# Fitting a minibinder to a Kistimonas cupin

The target is a cupin domain-containing protein from Kistimonas: MNYKVTIEKNTRIPYTDLLAFADNGIASSTLLKTDTAEVCVMTLDEGEEISEHAVPKEVLIQVFEGRIAFTIDGEILDIRPGEIVRMAPQAPHSLRALEPSRMMLSLLSV

The starting design is a 74-residue minibinder: KLVWRLIEVDDNGEEFENPTVEDLDDEIFRLIWIDEDGEIRSAYISKEDVEYEYLEEGEMELTYNGYTYYLADF

Predicted structure:
């Protein structure tokens, strides 16, 4: 059974402690992985971009810090801290960090 | 650029802990990882020095220095 958890149970953790920024780069770290779900955090330095692609998962994205211009199904969304967005399976998407940004992704198999 | 996050490592373990792989161009990956002290590190790695395969459903398998990483995009 594939089960991975990197985050301490029953513990308050500031989101800034989860993952540092990489200079001019994008970093990620898995918080929890089961057979049907993955939760990870990402840091994106200012100006970092991810090219258009699609994944076969339901995805929820929560922005903790920064500002992300997210293009999903051809629509541009300007996502700020405290906001979430849902991507349906196979939705083409790309993104650009308008400032140094931190977000959490929950990827769920359907 | 496309960005690949770690799903799993094989039974041989890992050289880089929790790597993120940036697919920069047809010649170069950039690996970004967390070292033993919790610090972010990175290195540019020639695609000539790795064995890699883009798999179905946004996944990739990458072997470098005898360590295999199973990766996915998002």
């Amino acid at each position: 059974m594939n089960y991975k958890v990197t985050i301490e149970k029953n513990t308050r953790i500031p989101y800034t402690d989860l993952l540092a920024f990489a200079d001019n780069g994008i970093a990620s770290s898995t918080l929890l992985k089961t057979d049907t779900a993955e939760v990870c955090v990402m840091t994106l330095d200012e100006g970092e971009e991810i090219s258009e692609h699609a994944v076969p998962k339901e995805v929820l994205i929560q922005v903790f810090e920064g500002r992300i211009a997210f293009t999903i199904d051809g629509e541009i969304l300007d996502i700020r801290p405290g906001e979430i967005v849902r991507m349906a399976p196979q939705a083409p998407h790309s993104l650009r960090a308008l400032e140094p940004s931190r977000m959490m992704l929950s990827l769920l198999s359907v | 650029k496309l960005v690949w996050r770690l799903i799993e490592v094989d039974d041989n373990g890992e050289e880089f802990e929790n790597p993120t792989v940036e697919d920069l161009d047809d010649e170069i990956f950039r690996l970004i990882w967390i070292d033993e002290d919790g610090e972010i590190r990175s290195a540019y790695i020639s695609k000539e020095d790795v064995e890699y395969e883009y798999l179905e459903e946004g996944e990739m398998e990458l072997t470098y220095n005898g360590y295999t990483y199973y990766l996915a995009d998002f």

The site lies mostly on the target's β-strands. The binder's C-terminal F74 sits in a pocket lined by target M42, I50 and L105, while its N-terminal stretch runs from target E48 and S51 across to E38 and K33. Other binder strands cover the target from L19 to S28.

Every structure and binding effect here is a model's prediction, presumably a reasonable guess, and none has been measured. Each candidate carries one mutation in the binder and is compared with the baseline, the best design so far.

## The binder's two ends and first strand

Which direction does binding move with F74→Y? Sharply downward, the prediction says. In the starting design, F74 rests against target M42, I50 and L105 and makes a backbone hydrogen bond to H93. With tyrosine, the binder cannot be placed reliably. The only addition is a hydroxyl, which suggests that this greasy pocket has little tolerance for a polar tip on the ring.

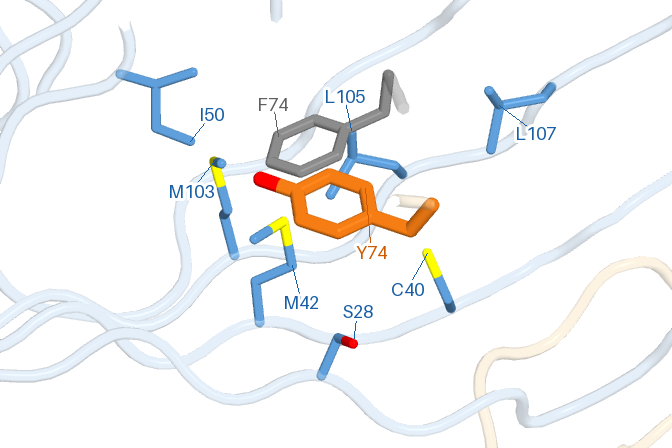
F74→Y overlaid on the baseline pose, with the old side chain in gray, the new one in orange and target residues, including M42, I50 and L105, in blue. In every panel, a dashed line is a polar contact in that particular model; the description keeps to bonds found in a majority of the models.

Up, down or flat: what does F74→I do to predicted binding? Down, by a lot. No convincing bound arrangement emerges, so there are no new contacts to inspect. Isoleucine is hydrophobic but shorter and branched near the backbone, and it probably cannot fill the space that the flat ring occupies.

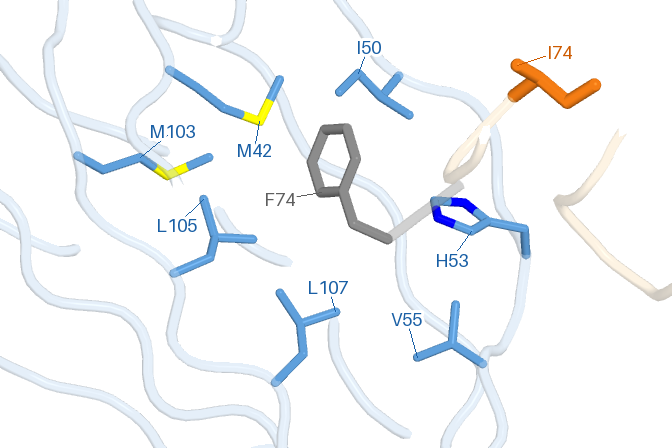
F74→I overlaid on the baseline pose, near target M42, I50, H53 and L105.

How is binding affected by K1→E? Very negatively, in the model. The binder's K1 lies against target I26, forms a salt bridge with E48 and hydrogen bonds through its backbone to S51. The glutamate candidate has no dependable docking position. Reversing the charge likely turns the attraction to target E48 into repulsion, where the binder's E22 already puts a negative charge close by.

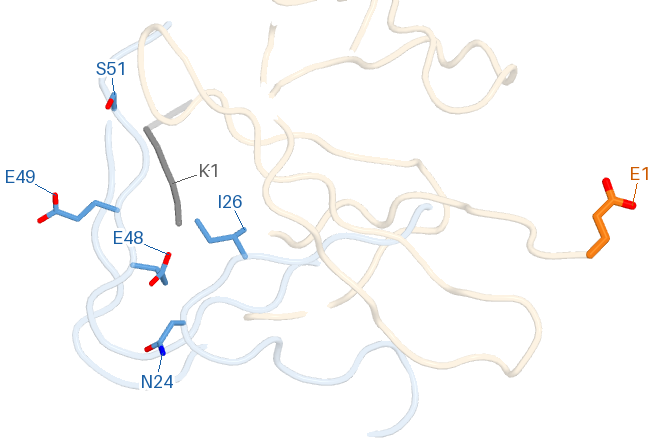
K1→E overlaid on the baseline pose, beside target I26, E48 and S51.

Does F74→T make this a better or a worse binder? A far worse one is predicted, and its placement on the target is uncertain. Threonine is small and partly polar, so it presumably offers target M42, I50 and L105 little of the nonpolar surface that phenylalanine supplies.

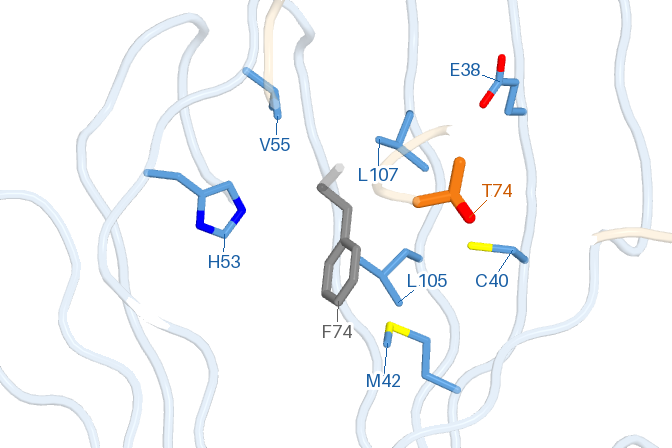
F74→T overlaid on the baseline pose, near target C40, M42, L105 and L107.

Does L6→Q improve affinity for the target? No, predicted affinity drops steeply. L6, in the binder's first strand, only grazes target T30, yet with glutamine the model finds no trustworthy pose. That faint contact does not explain the loss. Perhaps the leucine helps hold the binder's own strand in place. The starting design remains the baseline.

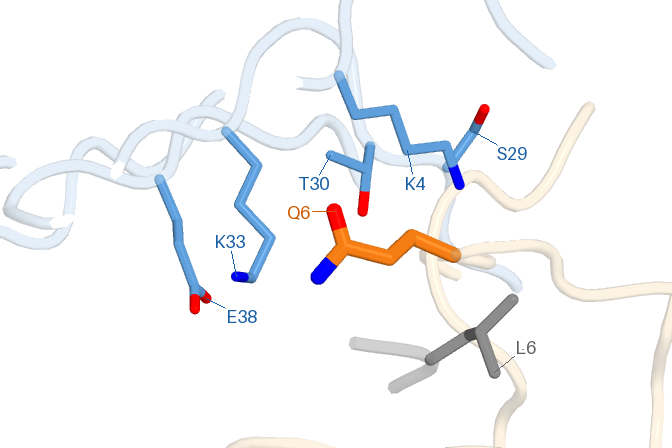
L6→Q overlaid on the baseline pose, near target K4, T30 and K33.

## Along the target's strands and into the pocket

Which way does binding move with P19→L? Upward, according to the prediction, and this candidate becomes the baseline. The proline, in a binder loop, has no lasting contact with the target, and the leucine just brushes target S28. Elsewhere, binder F74 gains a backbone hydrogen bond to target H53. The local contact explains little, though a nonpolar residue without proline's backbone restriction may let the loop settle better.

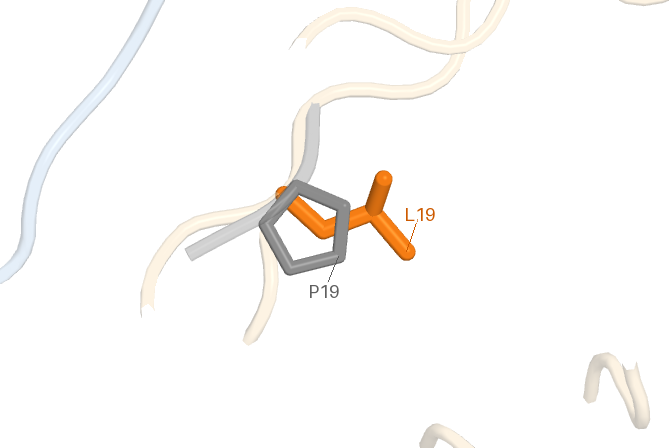
P19→L, with no target residue close enough to be drawn.

Is binding up, down or flat with R5→F? Up, as modelled. R5, in the binder's first strand, forms a salt bridge with target E38 and leans on L107. Phenylalanine gives up the charge pairing but packs against target E38, C40, M42 and L107, a largely nonpolar patch that seems to suit a ring better.

The effects spread. Binder I7 now meets target E38, binder L6 packs against target K4, and binder E14 forms a salt bridge with that same lysine, although the bond from binder F74 to target H53 disappears. F5 is carried forward along with P19→L.

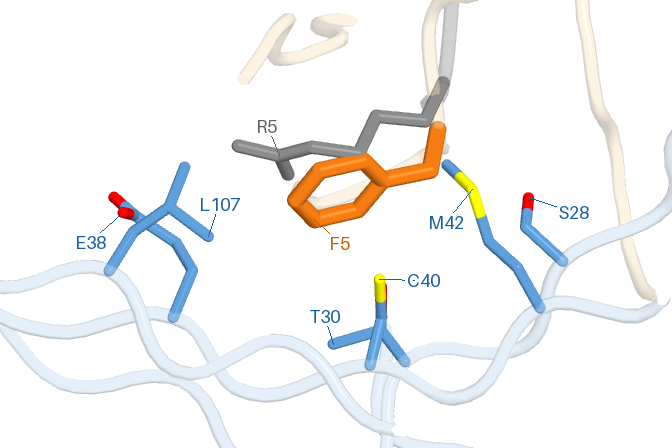
R5→F among target E38, C40, M42 and L107.

What effect does I7→D have on binding? A negative one is predicted. Binder I7 packs against target K33 and E38 and pairs its backbone with that of K4. Aspartate gains a salt bridge and a backbone hydrogen bond to target K33, but sits near the like charge of E38. Binder L6 and E14 also release target K4, and binder F5 leaves target M42. These costs apparently outweigh the gains, which include a contact between binder I34 and target L19.

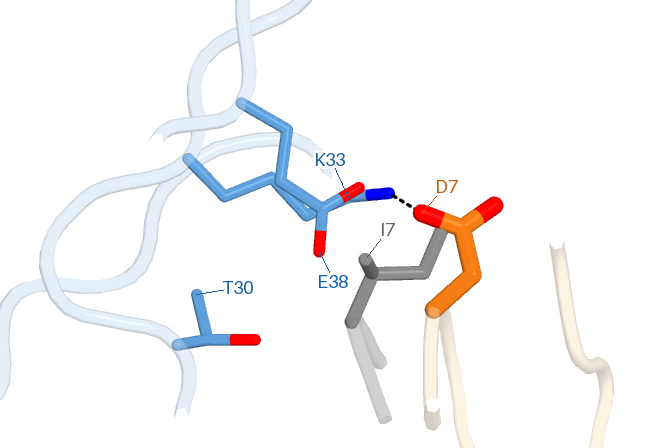
I7→D beside target T30, K33 and E38.

Is the binder better or worse for R30→Q? Worse, by the model's estimate. From the binder's third strand, R30 hydrogen bonds to the backbone of target loop residues D23 and N24. Glutamine keeps no regular contact there. It can donate hydrogen bonds too, but it is uncharged and probably too short to span the gap.

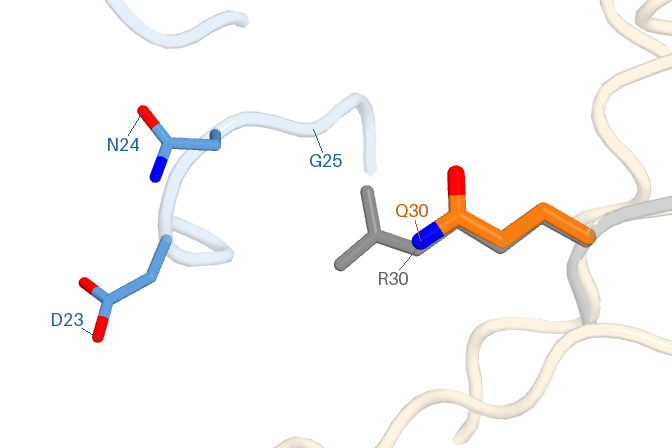
R30→Q next to target D23, N24 and G25.

Does F74→Y improve affinity on the present baseline? No, computed affinity falls a long way. By now binder F74 nestles among target M42, I50, L95, M103, L105 and L107. Tyrosine instead lies against target E38, C40 and L107, hydrogen bonds to E38, and switches its backbone bond from H93 to H53.

Binder F5 meanwhile trades target C40 and L107 for S28, and binder L2 loses target H53. A plausible reading is that the hydroxyl draws the ring out of the pocket toward a polar partner, displacing F5 as it goes.

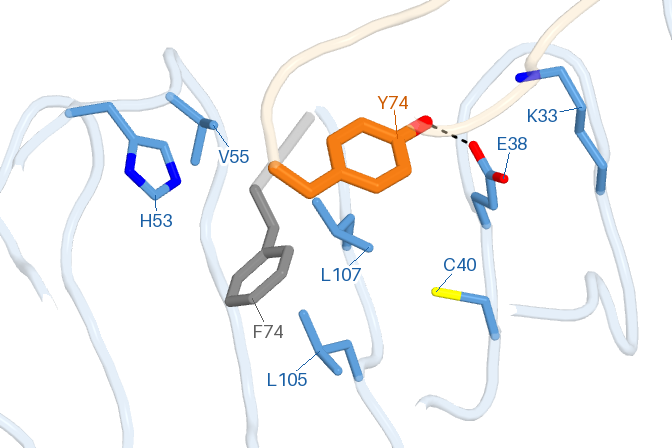
F74→Y near target E38, C40, H53 and L107.

## The binder's first strand and the loop beyond it

In which direction does E17→P shift binding? Downward, in the prediction. E17 sits in a binder loop, in glancing contact with target K4 and T6. Proline maintains neither contact, and binder L6 also comes off target K4. Losing a negative charge near that lysine could be responsible, as could stiffening the loop.

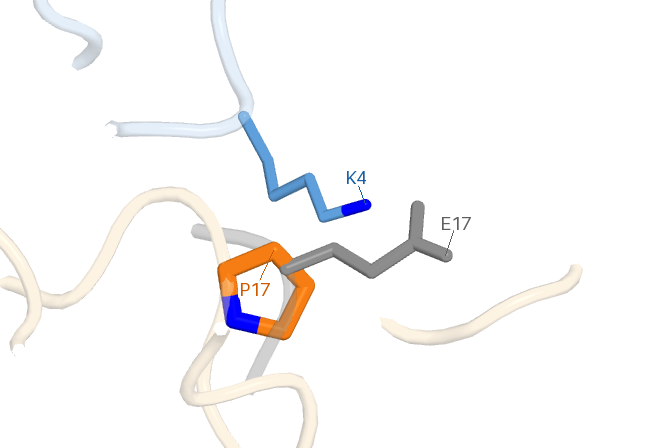
E17→P near target K4.

Up, down or flat: where does the binder mutation L19→K send predicted binding? Far down. The leucine only skims target S28, yet the lysine candidate has no reliable pose, so direct contacts offer little explanation. With proline, leucine and lysine all compared, simply removing proline looks insufficient. Leucine's nonpolar character may matter too, possibly for the binder's own packing.

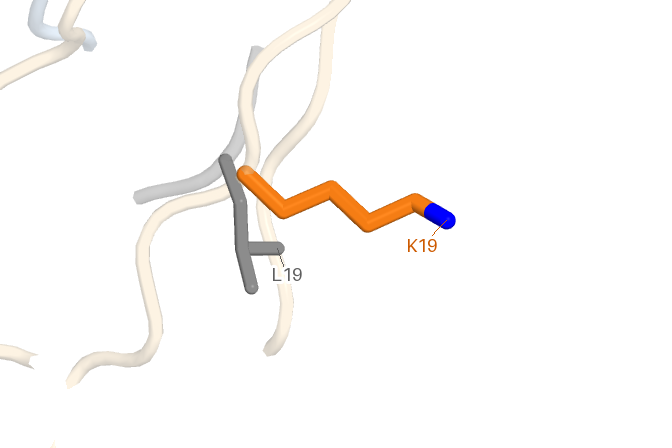
L19→K overlaid on the baseline pose, with no target residue near enough to be drawn.

How does binding respond to V9→S? Negatively, the model suggests. Binder V9 makes a backbone-to-backbone hydrogen bond with target N2. Serine has the same backbone atoms but does not keep the bond, and binder L6 and E14 both lose target K4. Valine favors an extended strand more than serine does, so it may keep the backbone aligned with the target's N-terminal tail.

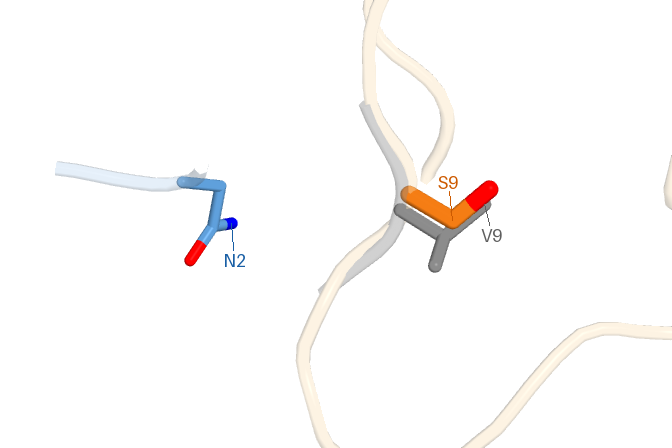
V9→S beside target N2.

Does L2→I give a better or a worse binder? Neither; predicted binding stays comparable. Binder L2 rests on target H53, and isoleucine touches both H53 and S51. Either of these similarly sized hydrophobic side chains appears to serve, and the baseline keeps leucine.

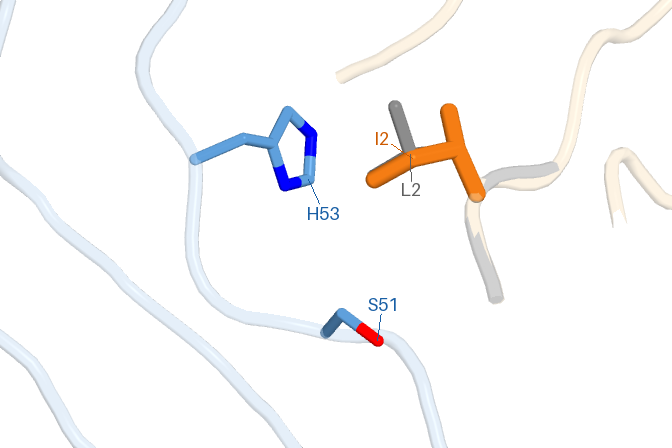
L2→I beside target S51 and H53.

Does affinity improve with F5→I? No, it is expected to drop. Where the binder's ring spans target E38, C40, M42 and L107, isoleucine reaches only S28 and L107, and binder L6 and E14 let go of target K4. Binder I34 picks up target L19 and binder E59 is no longer near the like charge of target E38, but neither change seems to make up for the poorer coverage.

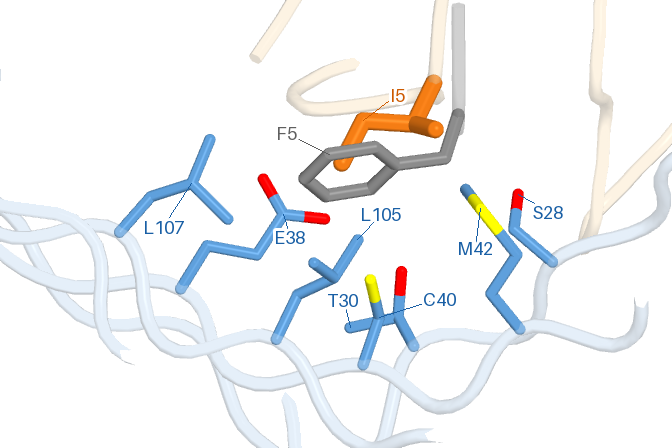
F5→I among target S28, E38, C40, M42 and L107.

Where does binding head with D11→T? Downward, as computed. D11, in the loop after the binder's first strand, lightly touches target M1 and N2. Threonine holds on to neither, although binder F74 gains a contact with target I61. The evidence is thin, but aspartate may be the better hydrogen bond acceptor for the tip of the target's tail, or may help shape the loop.

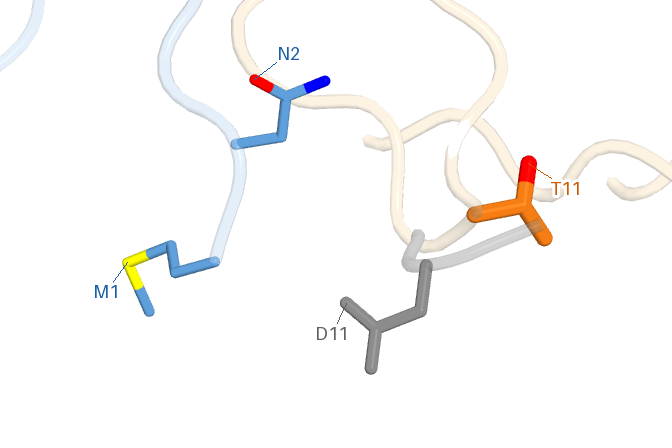
D11→T near target M1 and N2.

Does binding go up, go down or stay flat with F5→L? Down, and the predicted loss is large. Of the ring's target partners, leucine retains only M42. As with isoleucine, binder L6 and E14 lose target K4, while binder E59 is no longer close to target E38. Both aliphatic replacements fall short, which suggests that this position benefits from a broad, flat ring as well as hydrophobicity.

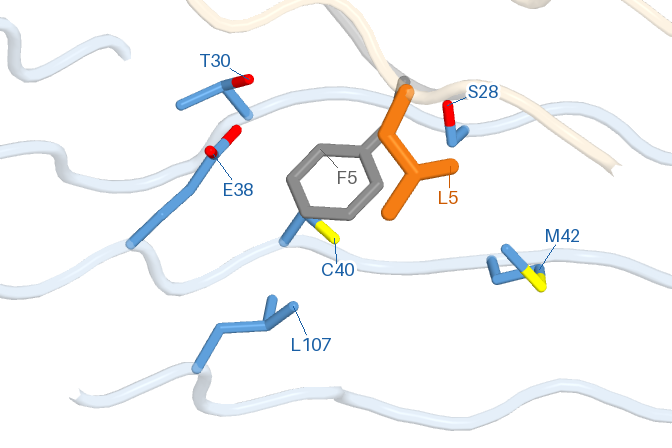
F5→L among target E38, C40, M42 and L107.

## The pocket's rim and the target's tail

How is binding affected by D73→L? Positively, in the prediction, and the mutation joins the baseline. Binder D73 makes only marginal contact with target H53, V55 and L107. Leucine packs against H53, and its binder neighbor F74 now reaches target F70 as well. Replacing a charge with a nonpolar side chain at the rim may help the ring seat more fully in the pocket.

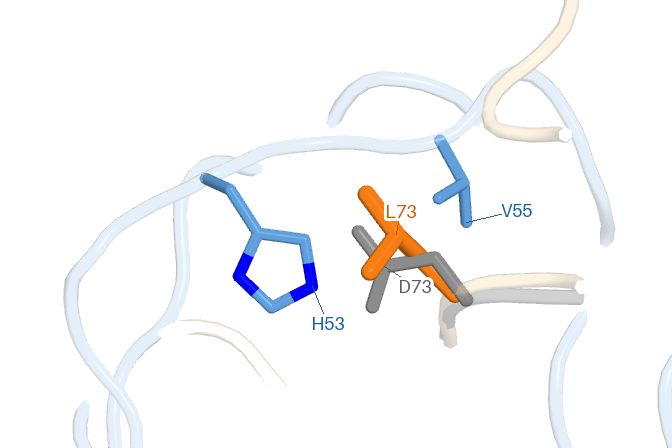
D73→L beside target H53 and V55.

Does E8→R turn this into a better or a worse binder? A much worse one, as modelled. Binder E8 lies along target M1, N2 and Y3, whereas arginine touches only M1. Farther off, binder F5 loses target M42, binder F74 loses target F70, and the salt bridge between binder E59 and target K57 breaks. The longer, positive side chain may fit poorly against the tail and shift the binder as a whole. The baseline keeps E8.

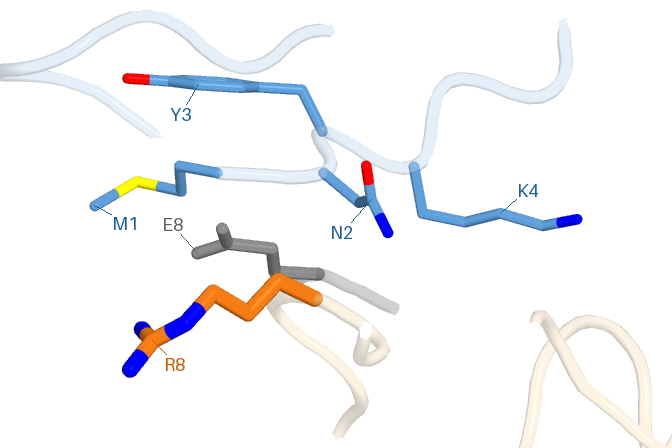
E8→R alongside target M1, N2, Y3 and K4.

## The whole interface

The best design combines P19→L, R5→F and D73→L. It is predicted to bind far better than the starting design, and its interface is modelled with confidence.

Its sequence is: KLVWFLIEVDDNGEEFENLTVEDLDDEIFRLIWIDEDGEIRSAYISKEDVEYEYLEEGEMELTYNGYTYYLALF

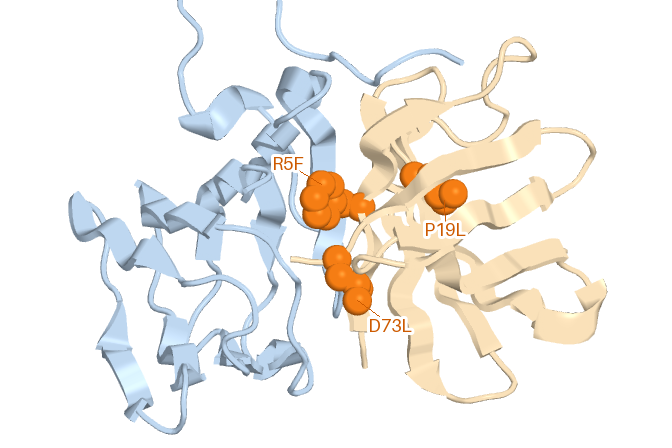
The final complex, with the target in pale blue, the binder in pale orange and the side chains that differ from the start as orange spheres.

What does this target want from a binder? Above all, the predictions favor phenylalanine at binder positions 74 and 5. F74 fills the pocket formed by target M42, I50, F70, L95, M103, L105 and L107, while F5 covers the adjoining patch around C40. Leucine is preferred at binder position 73, against target H53, and at positions 6 and 19, where its role is less clear. Position 2 accepts leucine or isoleucine.

Around that core, the predictions favor polar side chains with the charge and reach to meet their partners: binder K1 for target E48, and binder R30 for the target backbone at D23 and N24. They also favor keeping the binder's I7, E8, V9 and D11 along the target's N-terminal tail, with binder E14 paired to target K4.

The changes to avoid, on this evidence, are adding a hydroxyl to the binder's ring at 74, swapping either ring for a smaller side chain, reversing the charge at 1 or 8, shortening R30, putting threonine at 11 or proline at 17, and making 6, 7, 9 or 19 polar. A new salt bridge or hydrogen bond does not guarantee better predicted binding here, especially when it comes at the cost of hydrophobic packing.